# Tuning a nanobody against a bacterial recombinase

The target is a bacterial tyrosine-type recombinase/integrase, possibly just one domain of it, from a family of enzymes that cut and rejoin DNA.

Target sequence: MEEVKQLFAAVDNLKHLVLLETAYSAGLRVSELVHLKPHHIESDPSRMLIRVEQGKGKKDRYTILSHKLLEDLRSYWRKYRPENWLFPGQKPENHLSTVSVHKAFTLAKKKPV

Its binding site combines helical surface with neighboring loops. The binder is a nanobody of 118 residues, numbered sequentially rather than by an antibody scheme.

Starting nanobody: QVQLVETGGGLVQPGGSLKLSCAASGSISSLYSMGWYRQAPGKQRELVATMIGSRPIISEDSVKGRFTISRDNAKNTVYLQMNSLKPEDTAVYYCNAEGPGFPPAEYWGQGTQVTVSS

This is the structural model for those sequences.
């Protein structure tokens, strides 16, 4: 997707870049994205998946973990070292708010390459 | 269960070169990456370079073109060739390895001092 590549090139913050890349590459709702935890990234070479917990006894759904996304997630990990939520908010015990994610998407669209 | 041993550090003049080595032993067949971090006095530890399989990644713009990472698969050893050294490269250099999972298990060497001074 050429427009998506332009969007990613305009983002100058690694956390926002990986956040957007994860949402787009895996087809996640914003509510699913902000609830990801590190162990939801299942990176066994034979089974490259993102596990999305559905809650309330519902079966998890799975989406594809691309090799490119995994590399960028590892780069993100090396810099930010998230412990609880994959994408923490201002306090590490809290996940990033959906408002903050929407703002990141909006800013990325306004910054052409 | 993975041990990393660094060698090759020392004192060198500005403009000089050093080659660091990190040999891995133990349960090494599943390692995802091996590479180098450094920590200067009063600064946070930072990634310098890493090798994923046979593909090098150089993290810092300030070392691009001067540092090269390479690997000898038969010896399970990664090397950091450091050329055109500057005083700001002075740091303890740590070998790091990552396991295959996410979050990655991390393994660290003891560190080797690199000092660039006249």
């Amino acid at each position: 997707m050429e427009e998506v590549k332009q969007l990613f090139a305009a983002v100058d913050n690694l956390k926002h870049l990986v956040l957007l890349e994860t949402a787009y590459s895996a087809g996640l709702r914003v509510s699913e994205l902000v609830h990801l935890k590190p162990h939801h990234i299942e990176s066994d070479p034979s089974r490259m998946l993102i596990r999305v917990e559905q809650g309330k006894g519902k079966k998890d759904r799975y989406t594809i973990l691309s090799h490119k996304l995994l590399e960028d997630l590892r780069s993100y990990w090396r810099k930010y070292r998230p412990e609880n939520w994959l994408f923490p908010g201002q306090k590490p015990e809290n996940h990033l708010s959906t408002v903050s994610v929407h703002k990141a998407f909006t800013l990325a669209k306004k910054k052409p390459v | 269960q993975v041990q990393l041993v660094e060698t090759g550090g020392g004192l060198v003049q500005p403009g000089g070169s050093l080659k660091l080595s990190c040999a891995a032993s133990g349960s090494i067949s599943s390692l995802y990456s091996m590479g180098w971090y450094r920590q200067a006095p009063g600064k946070q530890r930072e990634l310098v370079a890493t090798m994923i399989g046979s593909r090098p990644i150089i993290s810092e713009d300030s070392v691009k073109g001067r540092f090269t990472i390479s690997r000898d698969n038969a010896k399970n050893t990664v090397y950091l060739q450091m050329n055109s050294l500057k005083p700001e490269d002075t740091a303890v250099y740590y070998c790091n390895a990552e396991g295959p999972g996410f979050p990655p298990a991390e393994y660290w060497g003891q560190g080797t001092q690199v000092t660039v001074s006249s």

The target's helices contribute P38, E71, L73, R74, W77 and R78, among others, and its loops include I41, S43, D44, R81 and L86. The nanobody meets them mostly through CDR3, its third binding loop.

All structures and binding changes here come from a computer model's assessment of each interface, not from measurement. Each candidate is compared with the parent sequence, meaning the best design up to that point. Mutations are always in the binder.

## G99S + F102L

Q: What happens when G99S and F102L enter CDR3 together?

A: The pair is predicted to be severely damaging. In the parent, the backbone of G99 hydrogen-bonds to target R74, and F102 nestles among target P38, I41, L73, R74, W77 and L86. The candidate cannot be placed reliably on the target. Leucine may underfill that largely hydrophobic pocket, or serine may restrict the backbone.

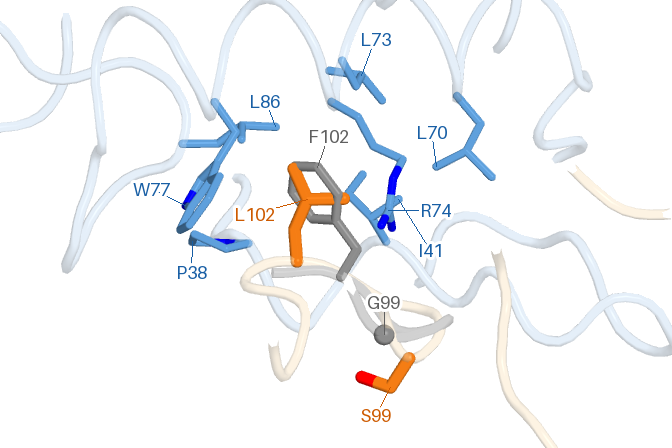
G99S + F102L near target I41, L73, R74 and W77, with old side chains in gray, new ones in orange and target residues in blue. These views use one predicted model apiece and draw its polar contacts as dashes; the text counts only contacts that most of the models share.

## F102Y + P103M

Q: How does CDR3 respond to F102Y + P103M?

A: This candidate is expected to be a much weaker binder. Y102 keeps most of the pocket contacts and adds a backbone hydrogen bond to target S43, but loses target R74, as does binder P100. M103 lies against target P38 and W77, just as proline does. A buried hydroxyl or a less rigid loop could be responsible.

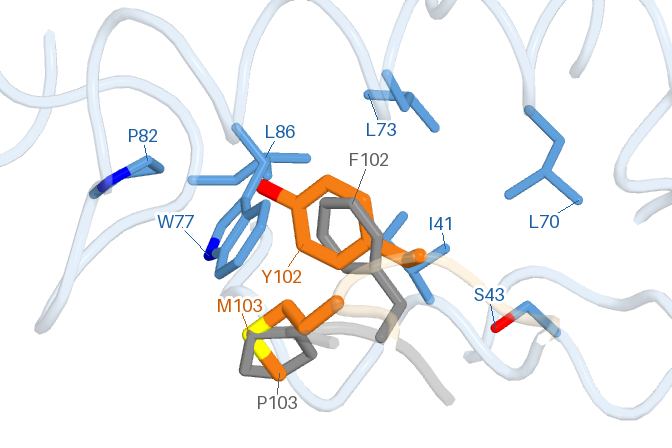
F102Y + P103M with target I41, S43, L73, W77 and L86.

## E106W

Q: Does E106W, late in CDR3, make a difference?

A: It is predicted to be harmless, without being helpful. Glutamate's salt bridge to target R81 gives way to tryptophan resting on target W77 and R78, while binder P104 gains contact with target R74. The new packing may offset the lost charge pair, or that pair may matter little. The parent stays.

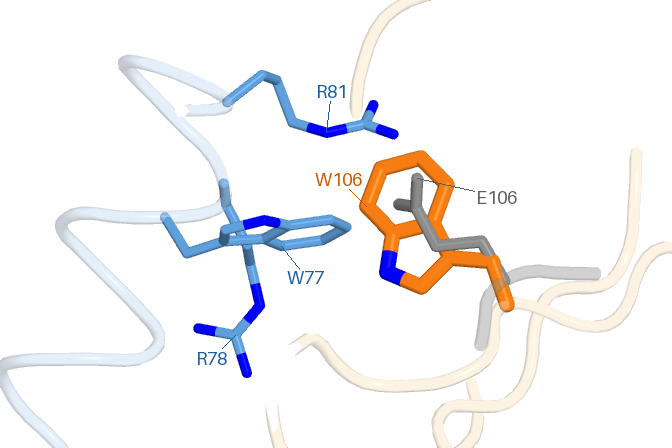
E106W beside target W77, R78 and R81.

## P100Q + E106N

Q: What comes of two amide side chains in CDR3, P100Q + E106N?

A: The combination is computed to be unfavorable. Q100 preserves the backbone hydrogen bonds to target S43 and R74, while N106 only grazes target R81. Since E106W gives up the same salt bridge harmlessly, suspicion falls on losing proline's rigidity, although neither mutation is tested alone.

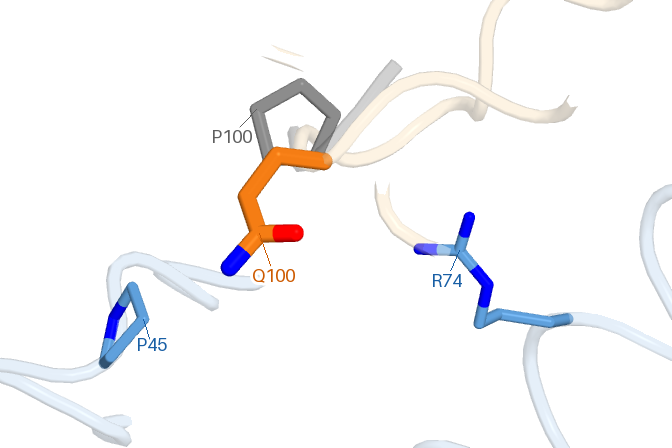
P100Q near target P45 and R74.

## R55K

Q: In CDR2, what does R55K do?

A: The swap is predicted to be tolerated, with no gain over the parent. Arginine forms a salt bridge with target E71, whereas the shorter lysine finds no lasting partner, and binder E106 picks up contact with target W77. This particular bridge seems dispensable, at least while the positive charge remains.

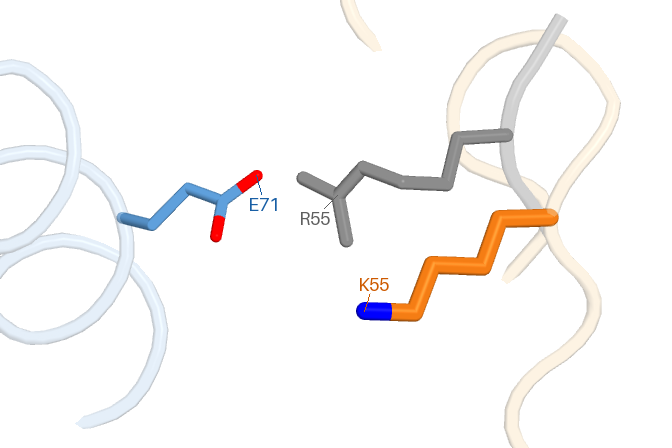
R55K and target E71.

## E106V

Q: And if CDR3 receives E106V?

A: Predicted binding is essentially unchanged, so the parent stays. Valine cannot pair with target R81 and merely brushes target W77, while binder P104 again reaches target R74. With both a large and a small uncharged residue accepted, position 106 looks permissive.

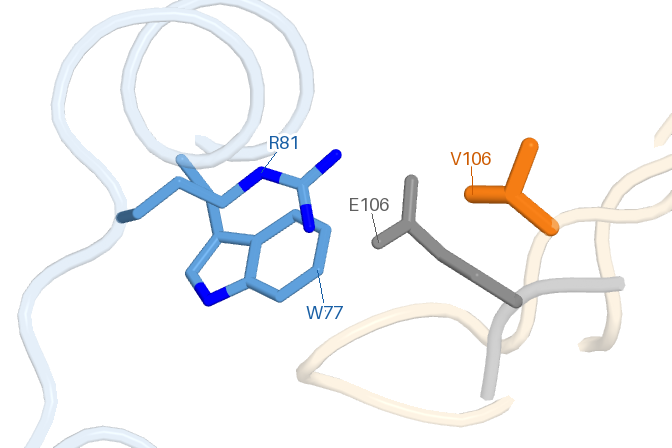
E106V with target W77 and R81.

## Y32V + P104V

Q: How do valines fare in CDR1 and CDR3, as Y32V + P104V?

A: Together they are computed to be neutral, and are not kept. V32 retains little of tyrosine's contact with target R74, but V104 touches both R74 and proline's original partner, W77. The binder also loses the R55 salt bridge, a P100 hydrogen bond and P103's contact with target P38, apparently at little net cost.

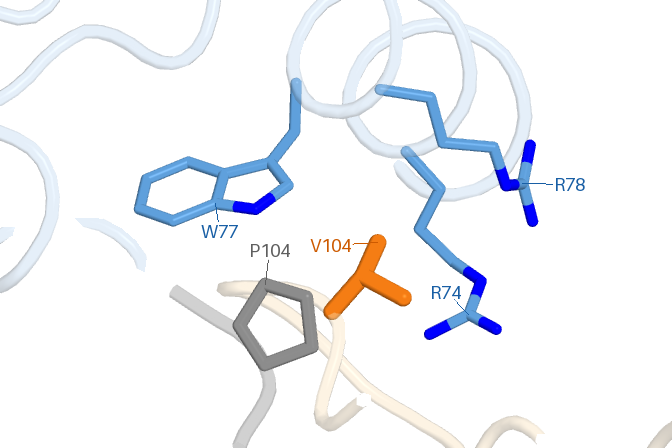
P104V near target R74, W77 and R78.

## S30R + I57T

Q: What follows from S30R in CDR1 and I57T in CDR2?

A: The pair is predicted to boost binding, and this candidate becomes the parent sequence. Where serine has no stable partner, R30 reaches target D44 and forms a salt bridge. Position 57 stays clear of the target as either residue. Binder P104 and E106 gain contacts with target R74 and W77, respectively. The bridge is a tempting explanation, but this comparison cannot separate the mutations.

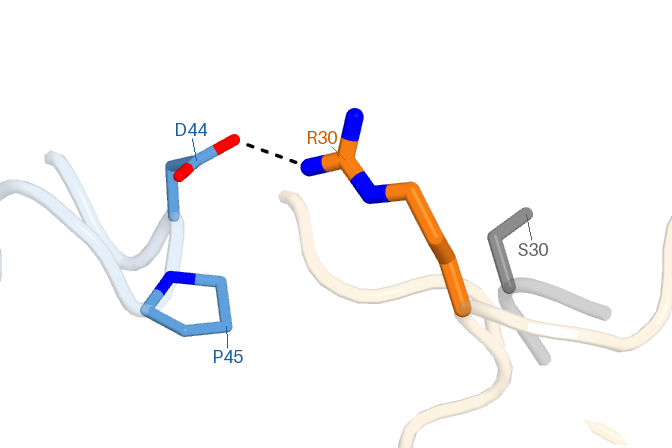
S30R alongside target D44 and P45.

## E98K + P104F

Q: What is the effect of E98K + P104F in CDR3?

A: It is computed to be highly unfavorable. The parent's E98 forms salt bridges with target R74 and R78, and P104 sits against target R74 and W77. The candidate yields no trustworthy bound arrangement. Lysine could be repelled by the arginines, and phenylalanine could crowd the helix.

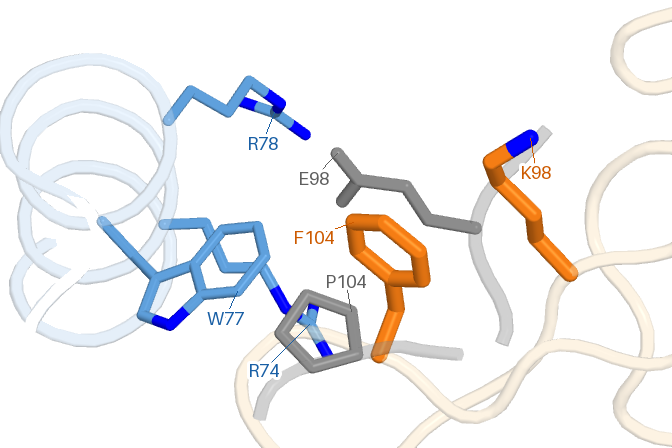
E98K + P104F with target R74, W77 and R78.

## R30I + S33N

Q: How does CDR1 take R30I + S33N?

A: These mutations are predicted to diminish binding sharply. I30 gives up the bridge to target D44. Serine 33 only skims target R78, and asparagine lightly touches both R74 and R78. Meanwhile, binder Y32, E98 and G101 all lose interactions with R74, suggesting a disturbance that spreads into the center of the interface.

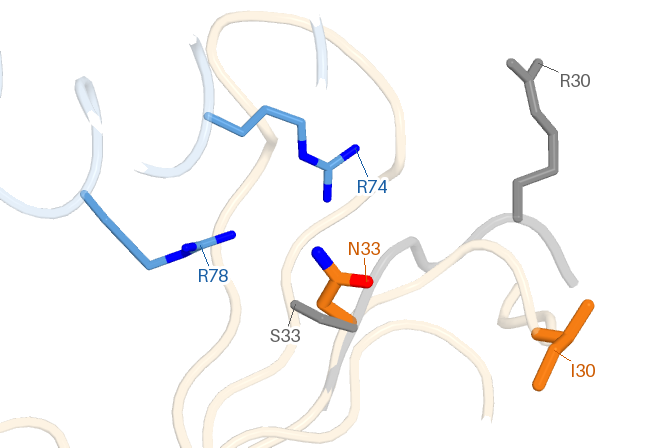
R30I + S33N near target R74 and R78, with the old binder superimposed on the new pose.

## R30G

Q: What does R30G do on its own in CDR1?

A: The mutation is predicted to be harmless, though it earns no place in the parent. The salt bridge to target D44 disappears with nothing replacing it. That bridge is therefore a doubtful explanation for the gain from S30R + I57T. The damage from R30I + S33N more likely reflects asparagine or isoleucine's branched shape than the missing charge.

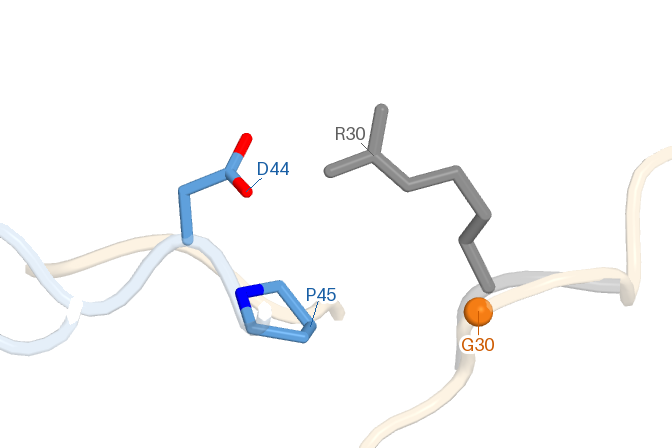
R30G beside target D44 and P45.

## P104M

Q: Where does P104M, in CDR3, leave the design?

A: The candidate is expected to be a weaker binder. Methionine keeps proline's contacts with target R74 and W77 and extends to R78. However, the salt bridges from binder E98 to target R74 and binder R30 to target D44 vanish, along with the parent's contact between binder I52 and target E71. The longer side chain may nudge the nanobody out of position.

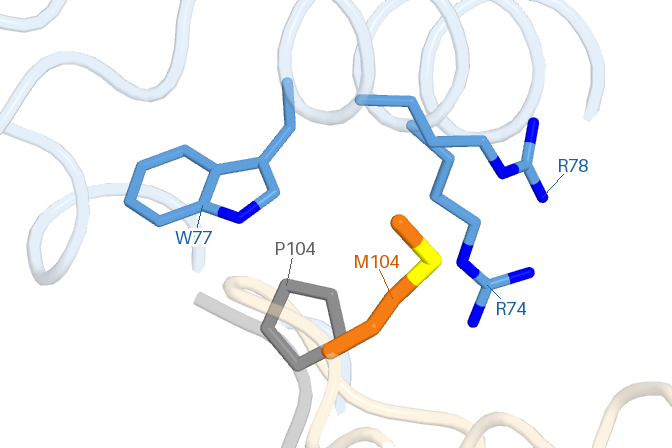
P104M against target R74, W77 and R78.

## E98L + G101T

Q: What results from E98L + G101T in CDR3?

A: The pair is predicted to be tolerated, and the parent stays. L98 trades the bridges to target R74 and R78 for packing against W77. T101 loses glycine's backbone hydrogen bond to R74 and only grazes S43 and R74. Binder R30, I52 and G99 also lose interactions. Hydrophobic contact may compensate, but the contacts do not really explain the neutral result.

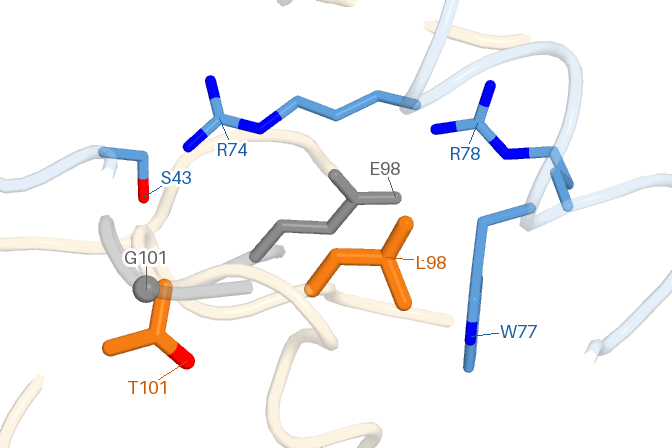
E98L + G101T with target S43, R74, W77 and R78.

## P103Y

Q: How does the single CDR3 mutation P103Y fare?

A: It is predicted to be very harmful. Proline fits against target P38 and W77, whereas with tyrosine no dependable complex emerges. Considered alongside F102Y + P103M, this suggests that position 103 needs a compact residue, a constrained backbone, or both.

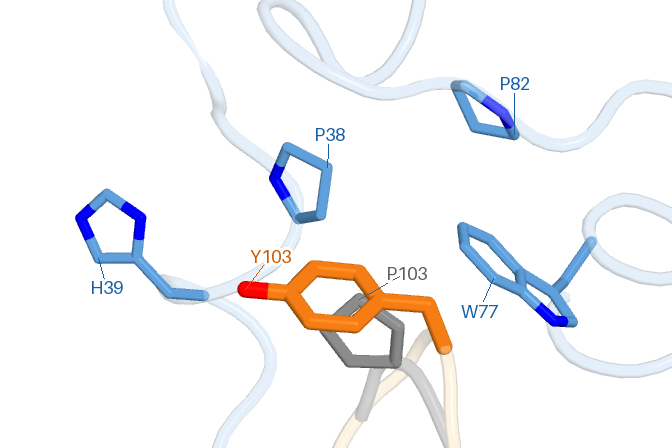
P103Y near target P38, H39, W77 and P82.

## R55I

Q: Back in CDR2, what about R55I?

A: This mutation is computed to be unfavorable. Isoleucine loses the bridge to target E71, and the contacts of binder R30 and I52 go too. Lysine drops the same bridge harmlessly in the earlier parent, so a positive charge near E71, or simply a flexible polar side chain, may matter more than the bridge itself.

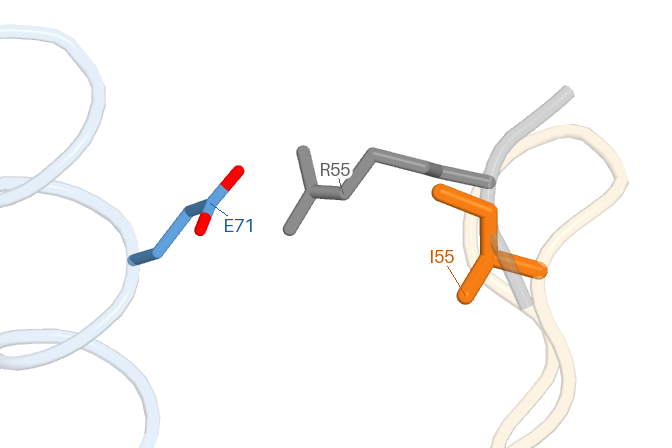
R55I and target E71.

## P100L + F102P

Q: What if a CDR3 proline changes places, through P100L + F102P?

A: A far weaker binder is expected. L100 makes backbone hydrogen bonds to target S43 and R74 and adds contact with P45. But P102 touches only target P38, H39 and W77, abandoning I41, L73, R74 and L86. Binder G101, P103 and E106 also lose interactions. Emptying the pocket is a plausible cause, though the mutations act together.

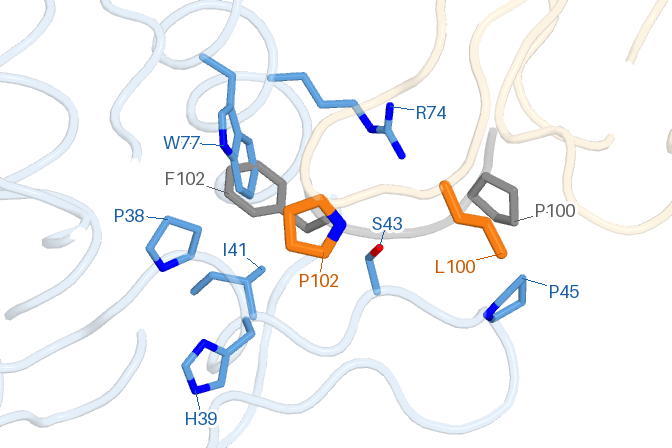
P100L + F102P among target P38, I41, P45, R74 and W77.

## E98D + G101K

Q: How does CDR3 handle E98D + G101K?

A: The pair is predicted to diminish binding. D98 retains the bridges to target R74 and R78, and K101 retains the backbone hydrogen bond to R74. Only binder E106's contact with target W77 is lost, so contacts explain little. Lysine's charge near R74 or aspartate's shorter reach might be the cost.

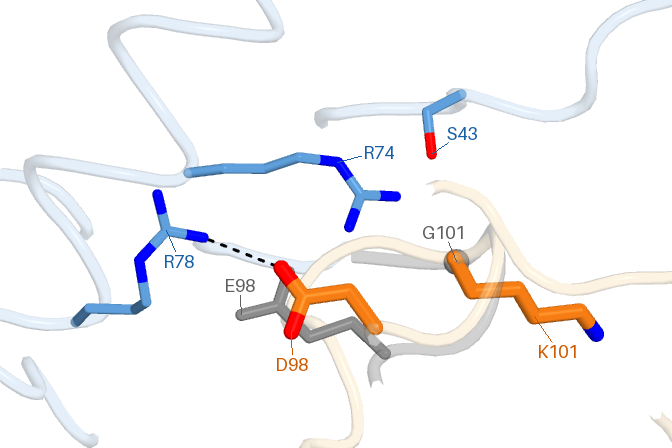
E98D + G101K with target S43, R74 and R78.

## P104L

Q: What does leucine bring to CDR3 in P104L?

A: The mutation is predicted to be strongly damaging. Like methionine, leucine adds target R78 to proline's contacts, while binder E98 loses its bridge to target R74 and binder R30 and I52 disengage. E98 gains some packing against R78. Since valine is tolerated alongside Y32V, excess length seems a likelier problem than losing proline itself.

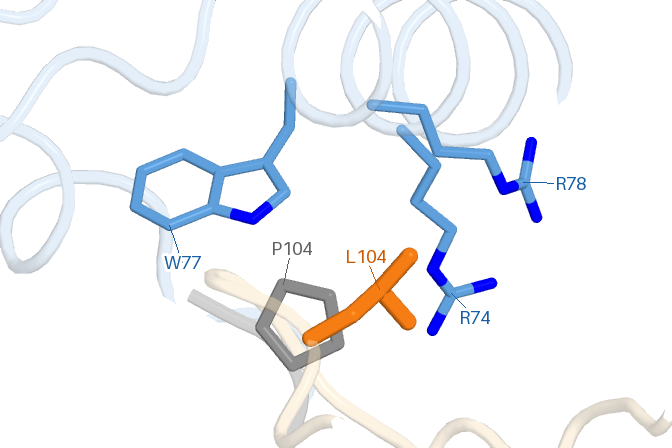
P104L against target R74, W77 and R78.

## I52T

Q: What happens with I52T in CDR2?

A: It is predicted to be advantageous, and the candidate becomes the parent sequence. Isoleucine lies against target E71, while threonine makes no persistent target contact. No new contact explains the gain. Removing a hydrophobic group from beside a charged carboxylate may help, or threonine may suit the loop's shape better.

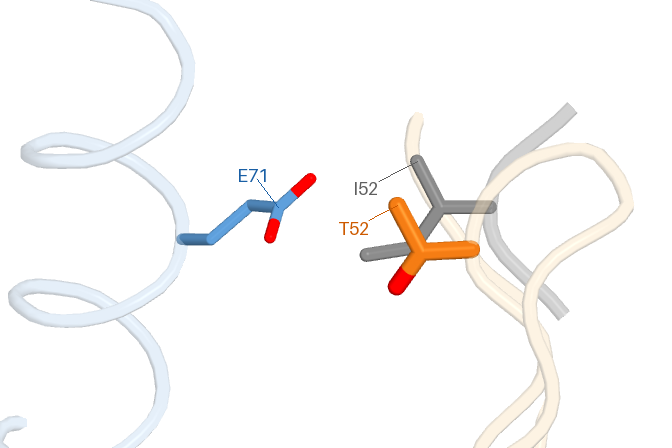
I52T near target E71.

## The resulting design

The best design carries S30R + I52T + I57T. It is expected to be a much stronger binder than the starting nanobody, and its modelled interface is confident.

Final nanobody: QVQLVETGGGLVQPGGSLKLSCAASGSISRLYSMGWYRQAPGKQRELVATMTGSRPTISEDSVKGRFTISRDNAKNTVYLQMNSLKPEDTAVYYCNAEGPGFPPAEYWGQGTQVTVSS

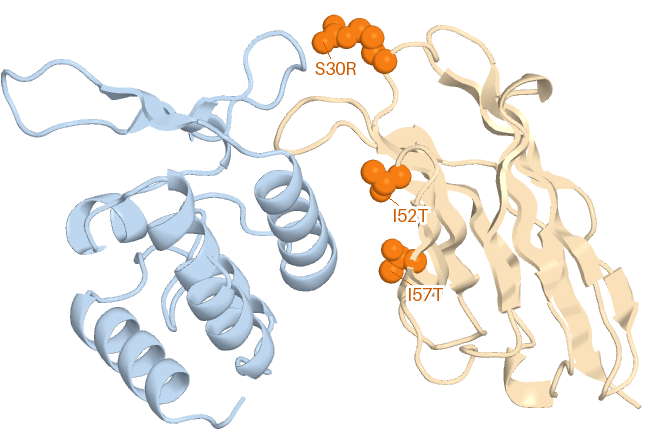
The whole final complex, with the target in pale blue, the binder in pale orange and side chains that differ from the start as orange spheres.

## What this target wants

The predictions favor keeping the CDR3 core intact. Binder F102 fills the pocket around target I41, L73, W77 and L86, P103 and P104 flank W77, and the backbone from G99 to F102 hydrogen-bonds to target S43 and R74. Every candidate that replaces F102 or P100 fares worse, although each carries a second mutation. The clearest single-mutation lessons are to keep proline at 103 and a compact residue at 104.

Around that core, the predictions favor a positive residue at binder position 55 and threonine rather than isoleucine at 52, both near target E71. R30 and T57 help as a pair, yet glycine serves equally well at 30. Position 106 accepts glutamate, tryptophan or valine. Glutamate at 98 complements target R74 and R78, though leucine is tolerated together with G101T.

The predictions argue against bulky residues at 103 and 104, the combination R30I + S33N and, less certainly, lysine at 98 or 101, close to the target's arginines.